Q: What are the starting sequences, and how does the binder sit?

The target, from a Staphylococcus Mur ligase family protein: MIEVTLEQIQEWIPCEIDNEYMDQGIQGVSIDSRDIKSQNLFIPFKGEHVDGHQYVAQALRDGAGASFYQKDTLLDENVEGPIIWVEDTLTALQQLAKAYLEFVNPQVIAVTGSNGKTTTKDMIESLLKPQFKVKKTQGNYNNEIGMPLTILELDIDTEISILEMGMSGFH

The starting nanobody: QVQLQESGGGLVQPGGSLRLSCAASGFTISNSPMRWYRQAPGEEREFVAFIPRSGSSTNYADSVKGRFTISRDNGKNTLYLQMNSLKPEDTAVYFCVAEVRGEPNSWGQGTQVTVSS

Co-folded model of the target and the binder:
Amino acid sequence: MIEVTLEQIQEWIPCEIDNEYMDQGIQGVSIDSRDIKSQNLFIPFKGEHVDGHQYVAQALRDGAGASFYQKDTLLDENVEGPIIWVEDTLTALQQLAKAYLEFVNPQVIAVTGSNGKTTTKDMIESLLKPQFKVKKTQGNYNNEIGMPLTILELDIDTEISILEMGMSGFH
Amino acid sequence: QVQLQESGGGLVQPGGSLRLSCAASGFTISNSPMRWYRQAPGEEREFVAFIPRSGSSTNYADSVKGRFTISRDNGKNTLYLQMNSLKPEDTAVYFCVAEVRGEPNSWGQGTQVTVSS
């Protein structure tokens, strides 16, 4: 999974971060405030009925290392912790995933089709693991959110990424 | 206590310019992000502009991009909004907002801007 400092994020994507937080680390990402792991980057979205920014304070209290926050959204008075100001949180997620993929720079093996995808991934992994650092991931999300999240699951030292993909053909 | 006082509003013709000021006391303006909001009669408050603590990565509502500029003078502890090419739809009460973390957001009383021929 992604493991970087806020300074690295500022170098990679358009954002604004207060200088005192530049050495803060994040590990992995979450889009669900009910499923926060220690040092996650929380990514709120504005939904049709609910603005996810209302959960940023809770996510930081539950152990998130930082959160994205849209510049056009008033800061909740209960927010305490590192904020990464962005224009649009979905765009920022996609930009972060793109930058992370370029930084890890793995060889990508995409597995698609109707049957045998899990078995095929296991066989490819078994053949390559003796000589390479291999990460096998599930591409079960839609391309807009799910593919960025799948990319952010890569380990920083991954040499070969094996992706299960739908018919959309990301990459 | 944190206090914000807007000034510089008034009546102006379409195409004109105004500069709003927001004088801050009770805190150092460079220690928090600052915003301008506006509220037309019968409408909800609307985001106008954002300036981060660093001052470098400002943001604007689409309706004002290229016409309005948010800035501040840390020596005067004052936030500004330069409004150019004003339109009748810019008519509203304009508020500045200070976002001090761990505290309720602080709002000014507002200043009226009226754009009318």
């Amino acid at each position: 999974m992604i493991e970087v400092t806020l300074e690295q994020i500022q170098e990679w994507i358009p954002c604004e971060i207060d200088n005192e937080y530049m050495d803060q680390g994040i590990q992995g990402v979450s889009i669900d405030s009910r499923d926060i792991k220690s040092q996650n980057l929380f990514i709120p979205f504005k939904g049709e009925h609910v603005d996810g920014h209302q959960y940023v304070a809770q996510a930081l209290r539950d152990g998130a290392g930082a959160s994205f926050y849209q510049k056009d959204t008033l800061l909740d008075e209960n927010v305490e912790g590192p904020i990464i100001w962005v224009e649009d949180t979905l765009t920022a997620l996609q930009q972060l995933a793109k930058a992370y993929l370029e930084f890890v720079n793995p060889q990508v093996i995409a597995v698609t089709g109707s049957n045998g995808k899990t078995t095929t991934k296991d066989m490819i992994e078994s053949l390559l693991k003796p000589q390479f650092k291999v990460k096998k991931t599930q591409g079960n999300y839609n391309n807009e959110i799910g593919m960025p999240l799948t990319i952010l699951e890569l380990d920083i030292d991954t040499e070969i990424s094996i992706l299960e993909m739908g018919m959309s053909g990301f990459h | 206590q944190v206090q914000l006082q807007e000034s510089g509003g008034g009546l102006v013709q379409p195409g004109g310019s105004l500069r709003l000021s927001c004088a801050a006391s009770g805190f150092t303006i460079s220690n928090s992000p600052m915003r301008w909001y506006r509220q037309a009669p019968g409408e909800e408050r609307e985001f106008v502009a954002f300036i981060p603590r660093s001052g470098s990565s400002t943001n604007y509502a689409d309706s004002v991009k290229g016409r309005f500029t948010i800035s501040r003078d840390n020596g005067k502890n004052t936030l500004y909004l330069q409004m150019n090419s004003l339109k009748p739809e810019d008519t509203a009460v304009y508020f500045c907002v200070a976002e001090v973390r761990g505290e309720p957001n602080s709002w000014g009383q507002g200043t009226q801007v009226t754009v009318s021929s």

A: Every structure and effect on binding here is a computed prediction, presumably reasonable but unmeasured. Numbering is sequential along each chain, with no antibody scheme.

The binder's CDR2 meets target Glu16, Asp18, Glu20, Lys71 and Trp85. CDR3 lies along the target loop from Leu74 to Gly81, while CDR1 and framework aromatics gather around target Asp72 and Leu74. Each mutant is compared with the parent sequence, meaning the best design so far.

Q: In CDR2, Ser57 touches target Glu16 and hydrogen-bonds to target Lys71. How does Ser57Asp affect binding?

A: Negatively, the prediction says. No reliable pose emerges, though a carboxylate may be unwelcome beside target Glu16.

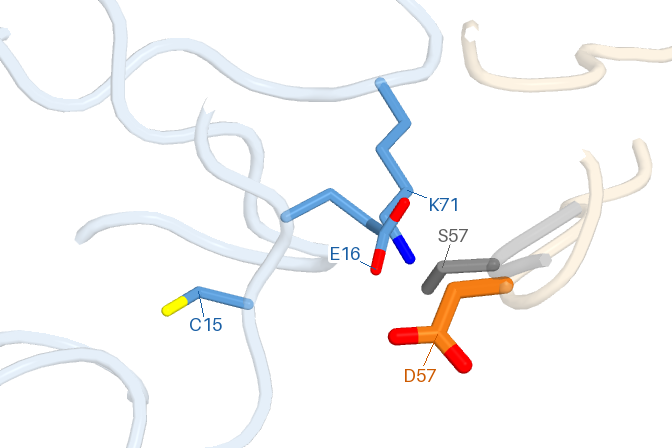
Ser57Asp near target Cys15, Glu16 and Lys71, with the old side chain gray, the new one orange and target residues blue. Only one of the repeated predictions is pictured each time, with dashes for its possible hydrogen bonds; the discussion ignores those that don't recur across predictions.

Q: Phe50 rests against target Lys71 and Trp85, and Ser54 hydrogen-bonds to target Glu16. Does Phe50Tyr/Ser54Asp bind more poorly, as my colleague thinks?

A: Yes, predicted binding is far poorer. The binder's placement is uncertain, and the two changes cannot be separated here.

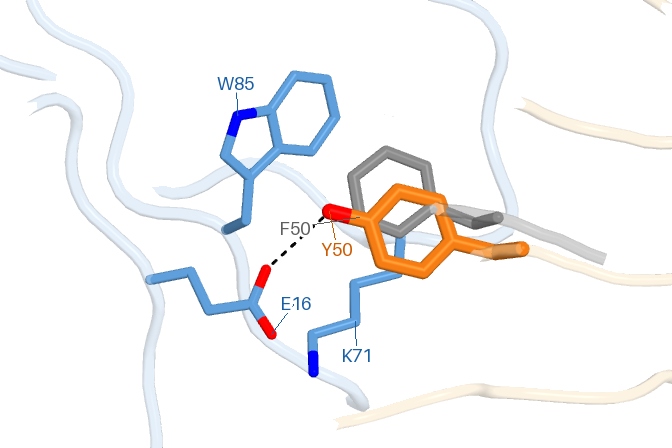
Phe50Tyr in the double mutant, with target Glu16, Lys71 and Trp85.

Q: Pro104 in CDR3 leans on target Glu77. Is Pro104Asn an upgrade?

A: No, a large predicted downgrade, with no dependable pose. Proline's rigid ring may help hold CDR3 in shape.

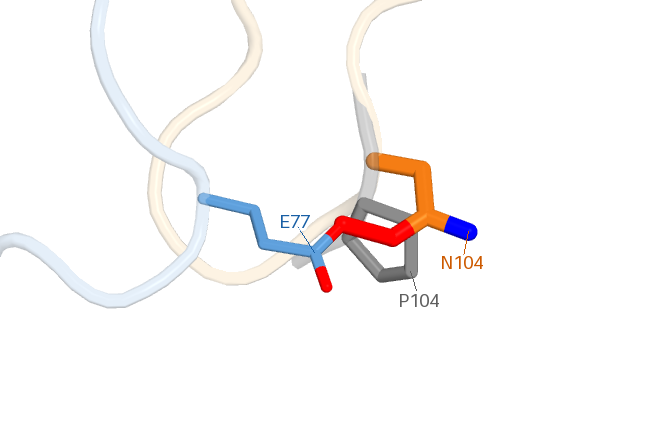
Pro104Asn with target Glu77.

Q: Would Phe50Tyr alone, changing the ring against target Lys71 and Trp85, outcompete the parent sequence?

A: No, it is expected to lose badly. Its contacts are unresolved, but the added hydroxyl may crowd the site or be buried without a partner.

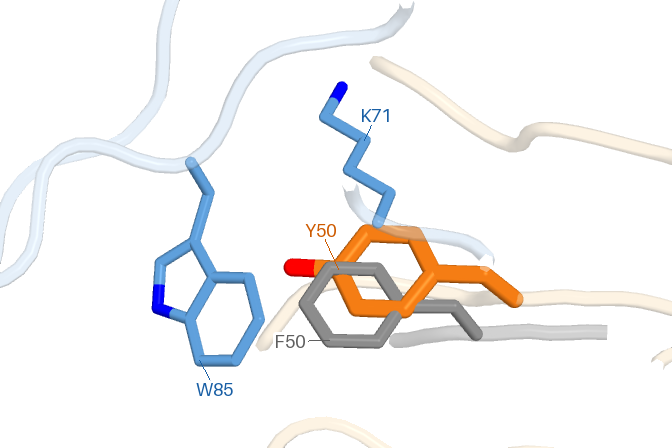
Phe50Tyr with target Lys71 and Trp85.

Q: Glu99 in CDR3 touches target Leu74 and Leu75 and hydrogen-bonds to the latter's backbone. What does Glu99Asp do to binding?

A: It improves predicted binding and joins the parent sequence. The shorter Asp99 keeps only the packing against target Leu75, so the contacts do not explain the gain.

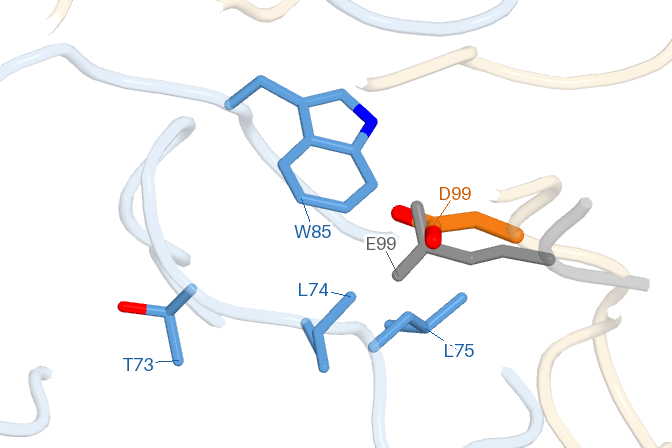
Glu99Asp with target Thr73, Leu74, Leu75 and Trp85.

Q: Ser54Thr alters a CDR2 hydrogen-bond partner of target Glu16. My colleague expects weaker binding. Is that so?

A: Yes, much weaker, as modelled. Thr54 only grazes target Glu16, and binder Ser56 also loses its hydrogen bond to that residue. The extra methyl probably disturbs a closely fitted turn.

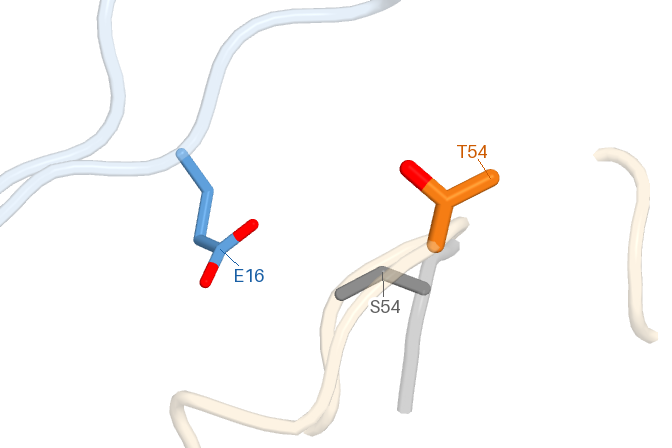
Ser54Thr with target Glu16.

Q: Asn59 in CDR2 touches target Lys71. Arg101 in CDR3 forms a salt bridge with target Asp18, hydrogen-bonds to target Tyr21 and the Gly81 backbone, and lies against target Leu75 and Ile83. Is Asn59Ser/Arg101Asn an upgrade?

A: No, a steep computed downgrade. Ser59 gains a hydrogen bond to target Glu87, while Asn101 merely brushes target Asn78. Losing the arginine's network is a plausible cause, though this pair cannot establish it.

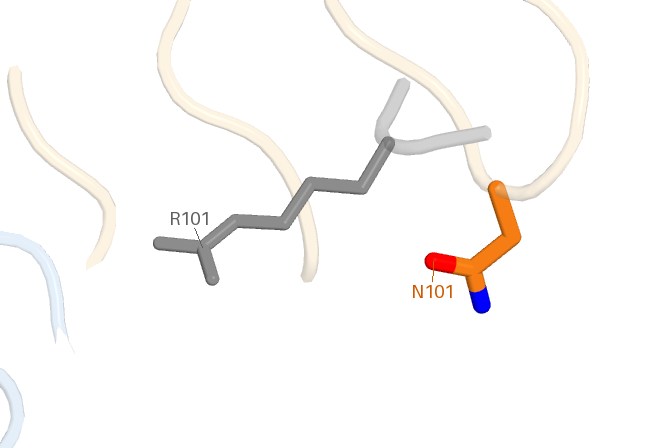
Arg101Asn, with the old binder laid onto the double mutant's pose.

Q: Would Arg101Asn alone, replacing that same arginine, outcompete the parent sequence?

A: No, it is predicted to lose heavily, with no settled pose. Asparagine presumably lacks the charge and reach to link target Asp18 with the Gly81 backbone.

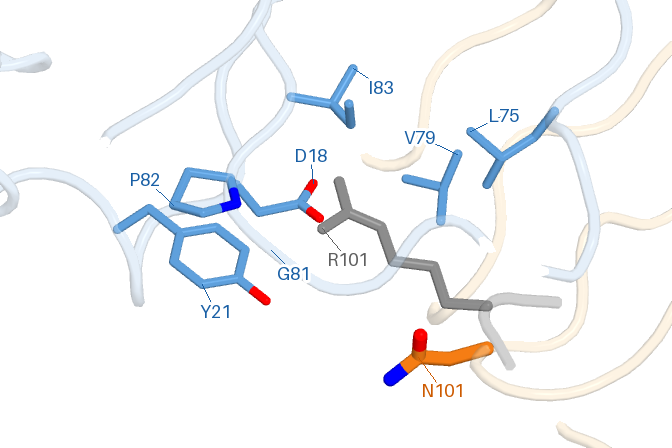
Arg101Asn laid onto the earlier pose, with target residues including Asp18, Tyr21, Leu75, Gly81 and Ile83.

Q: Gly102 in CDR3 hydrogen-bonds to target Glu77, backbone to backbone. How does Gly102Tyr affect binding?

A: Very negatively, by prediction. No trustworthy pose appears; the close backbone approach may require glycine's flexibility or small size.

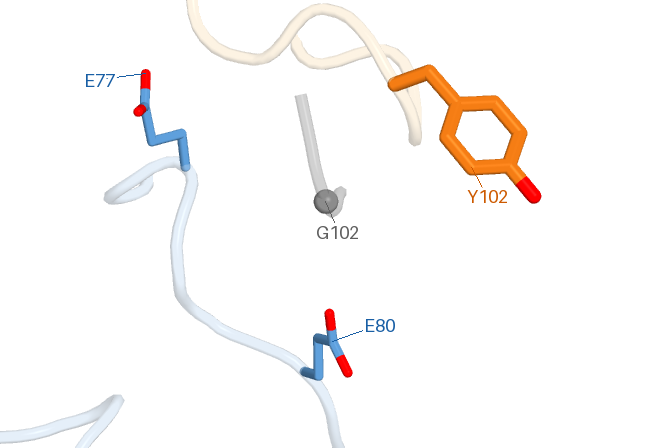
Gly102Tyr laid onto the earlier pose, with target Glu77 and Glu80.

Q: Asn59 sits against target Lys71. Is my colleague correct that Asn59Ser alone binds more poorly?

A: No, it is predicted to bind more strongly, and it joins Asp99 in the parent sequence. Ser59 still touches target Lys71 and adds a hydrogen bond to target Glu87, which likely explains the gain. Arg101Asn apparently masks this benefit in the double mutant.

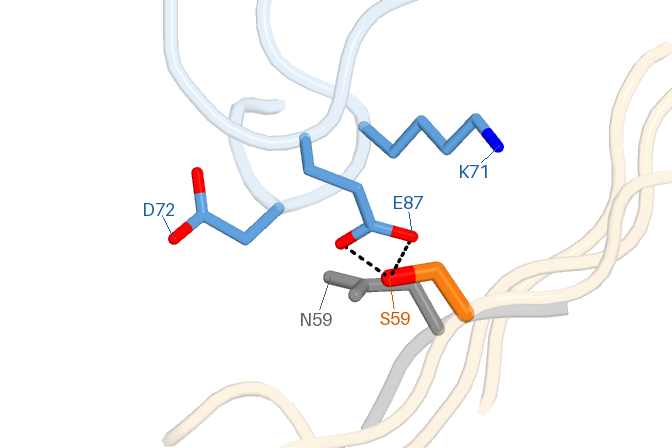
Asn59Ser with target Lys71, Asp72 and Glu87.

Q: Is Gly102Phe, at the backbone contact with target Glu77, an upgrade?

A: No, a large modelled downgrade, without a clear pose. Since tyrosine fares similarly, the trouble is probably ring bulk or lost flexibility rather than the hydroxyl.

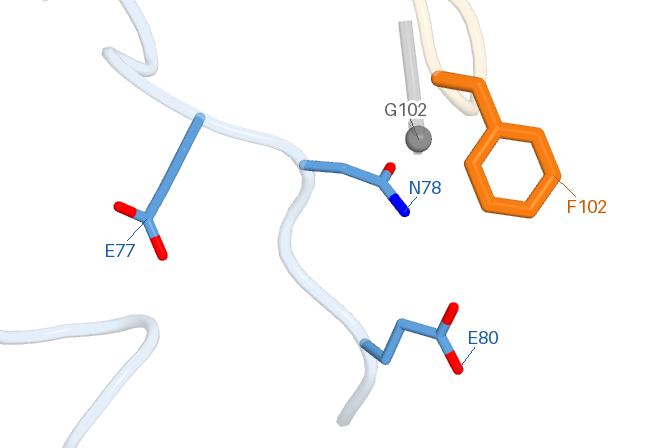
Gly102Phe with target Glu77, Asn78 and Glu80.

Q: Glu103 in CDR3 hardly reaches target Glu77, while Phe50 contacts target Lys71 and Trp85. Would Phe50Tyr/Glu103Asp outcompete the parent sequence?

A: No, it is expected to fall far behind, and its placement is unreliable. Phe50Tyr could suffice to explain that, leaving the effect of Glu103Asp unknown.

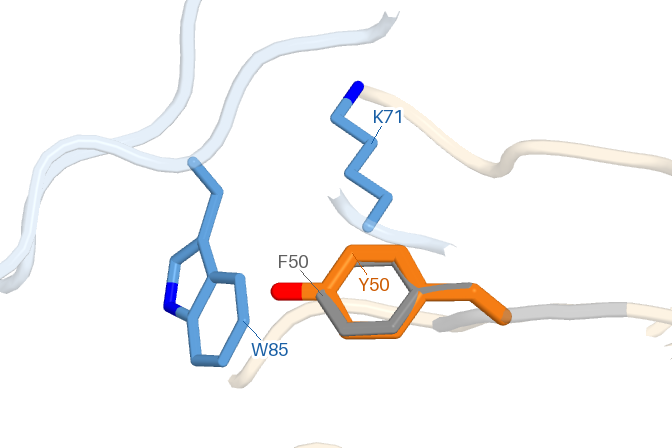
Phe50Tyr in the double mutant laid onto the earlier pose, with target Lys71 and Trp85.

Q: Ser59 now contacts target Lys71 and Glu87. How is binding affected by Ser59Gln?

A: Predicted binding drops sharply, with no credible pose. With serine ahead of asparagine and glutamine faring badly, this spot seems to suit a short side chain.

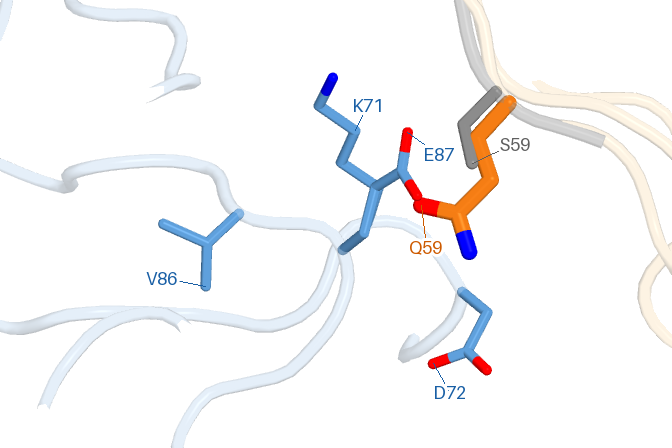
Ser59Gln with target Lys71, Asp72, Val86 and Glu87.

Q: Arg35 in CDR1 hydrogen-bonds to the target backbone at Lys71 and Thr73 and touches target Leu74; Phe50 meets target Lys71 and Trp85. Does Arg35Gly/Phe50Tyr weaken binding, as my colleague suspects?

A: Yes, greatly, in the prediction, and the pose is uncertain. Glycine cannot replace arginine's side-chain bonds, but with Phe50Tyr present, the cost of Arg35Gly is not isolated.

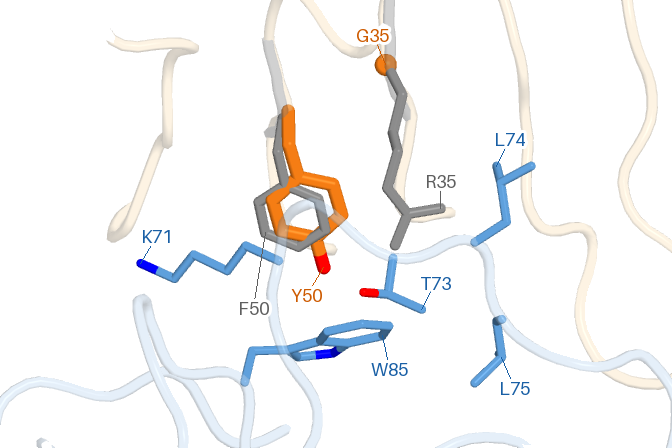
Arg35Gly/Phe50Tyr laid onto the earlier pose, with target Lys71, Thr73, Leu74, Leu75 and Trp85.

Q: Glu103 just skims target Glu77. Is Glu103Arg an upgrade?

A: No, a major predicted downgrade. Despite its complementary charge, Arg103 also only skims target Glu77. The contacts leave the loss unexplained.

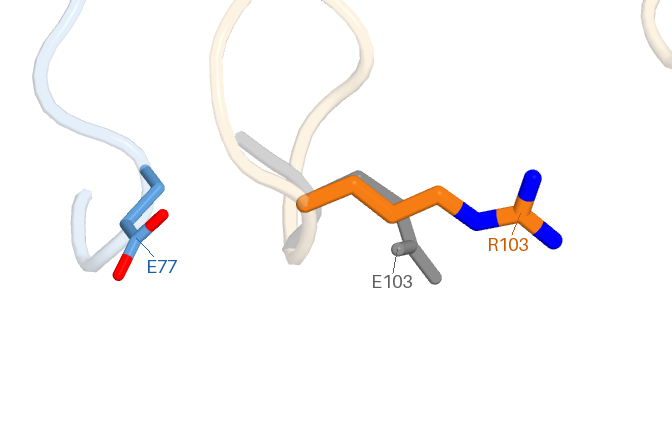
Glu103Arg with target Glu77.

Q: Ser57 touches target Glu16 and bonds to target Lys71 through both side chain and backbone. Would Ser57Lys outcompete the parent sequence?

A: No, it is predicted to lose by a wide margin. Lys57 keeps the backbone bond and gains one to the backbone of target Cys15, but loses serine's other contacts. Since both charges fare worse, a small neutral hydroxyl probably fits better here.

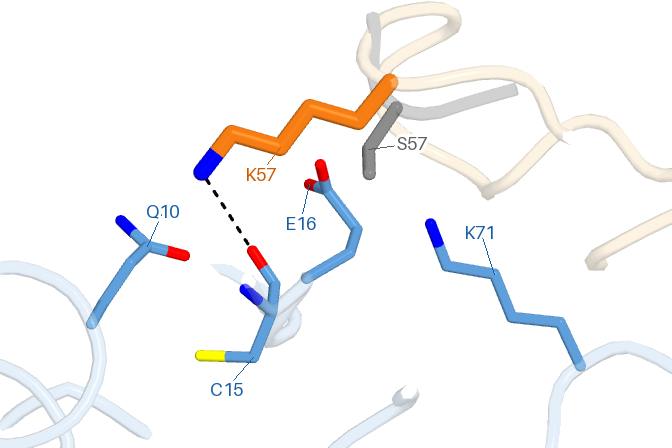
Ser57Lys with target Gln10, Cys15, Glu16 and Lys71.

Q: Pro33 in CDR1 rests on target Trp85, and Asp99 on target Leu75. How does Pro33Val/Asp99Glu affect binding?

A: Positively, by prediction, and both changes are kept. Val33 still meets target Trp85. Glu99 regains its contact with target Leu74 and its bond to the target Leu75 backbone, while binder Arg101 loses contact with that leucine. Valine may suit the tryptophan ring better, but neither change is isolated in this background.

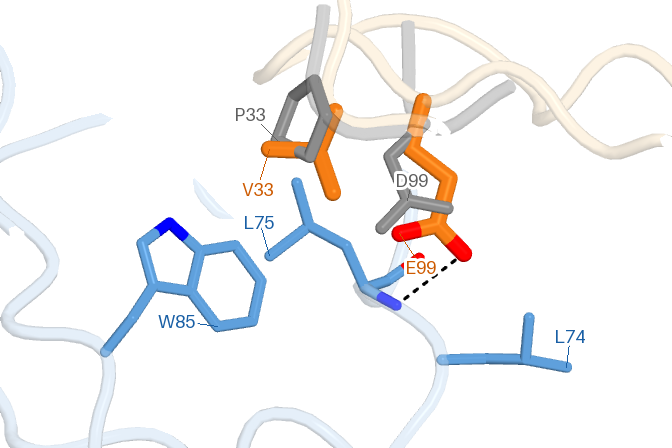
Pro33Val/Asp99Glu with target Leu74, Leu75 and Trp85.

Q: Which design is best overall?

A: That last mutant, which differs from the start by Pro33Val/Asn59Ser, since position 99 is glutamate again. It is predicted to bind far better than the start, with a confidently modelled interface.

Its sequence: QVQLQESGGGLVQPGGSLRLSCAASGFTISNSVMRWYRQAPGEEREFVAFIPRSGSSTSYADSVKGRFTISRDNGKNTLYLQMNSLKPEDTAVYFCVAEVRGEPNSWGQGTQVTVSS

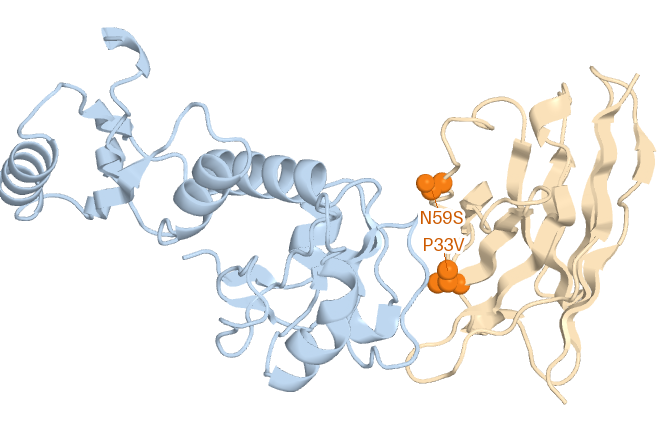
The final complex, with the target pale blue, the binder pale orange and side chains that differ from the start as orange spheres.

Q: What does this target want from a binder?

A: The predictions favor small hydroxyl side chains in CDR2: Ser54, Ser56 and Ser57 around target Glu16, and Ser59 toward target Glu87. They favor nonpolar Val33 and Phe50 against target Trp85, and long, positive Arg101 at target Asp18, where the unvaried Arg53 also forms a salt bridge.

The target loop from Lys71 to Gly81 offers backbone hydrogen bonds, taken up by binder Arg35, Glu99, Arg101, Gly102 and Asn105, while framework Tyr37 and Trp107 cover target Leu74. Either acidic residue appears workable at binder position 99.

In the binder, the predictions disfavor tyrosine at 50, threonine at 54, either charge at 57, glutamine at 59, asparagine at 101 or 104, aromatic rings at 102 and arginine at 103. Although the site is acidic, fit and loop shape seem to matter more than added positive charge.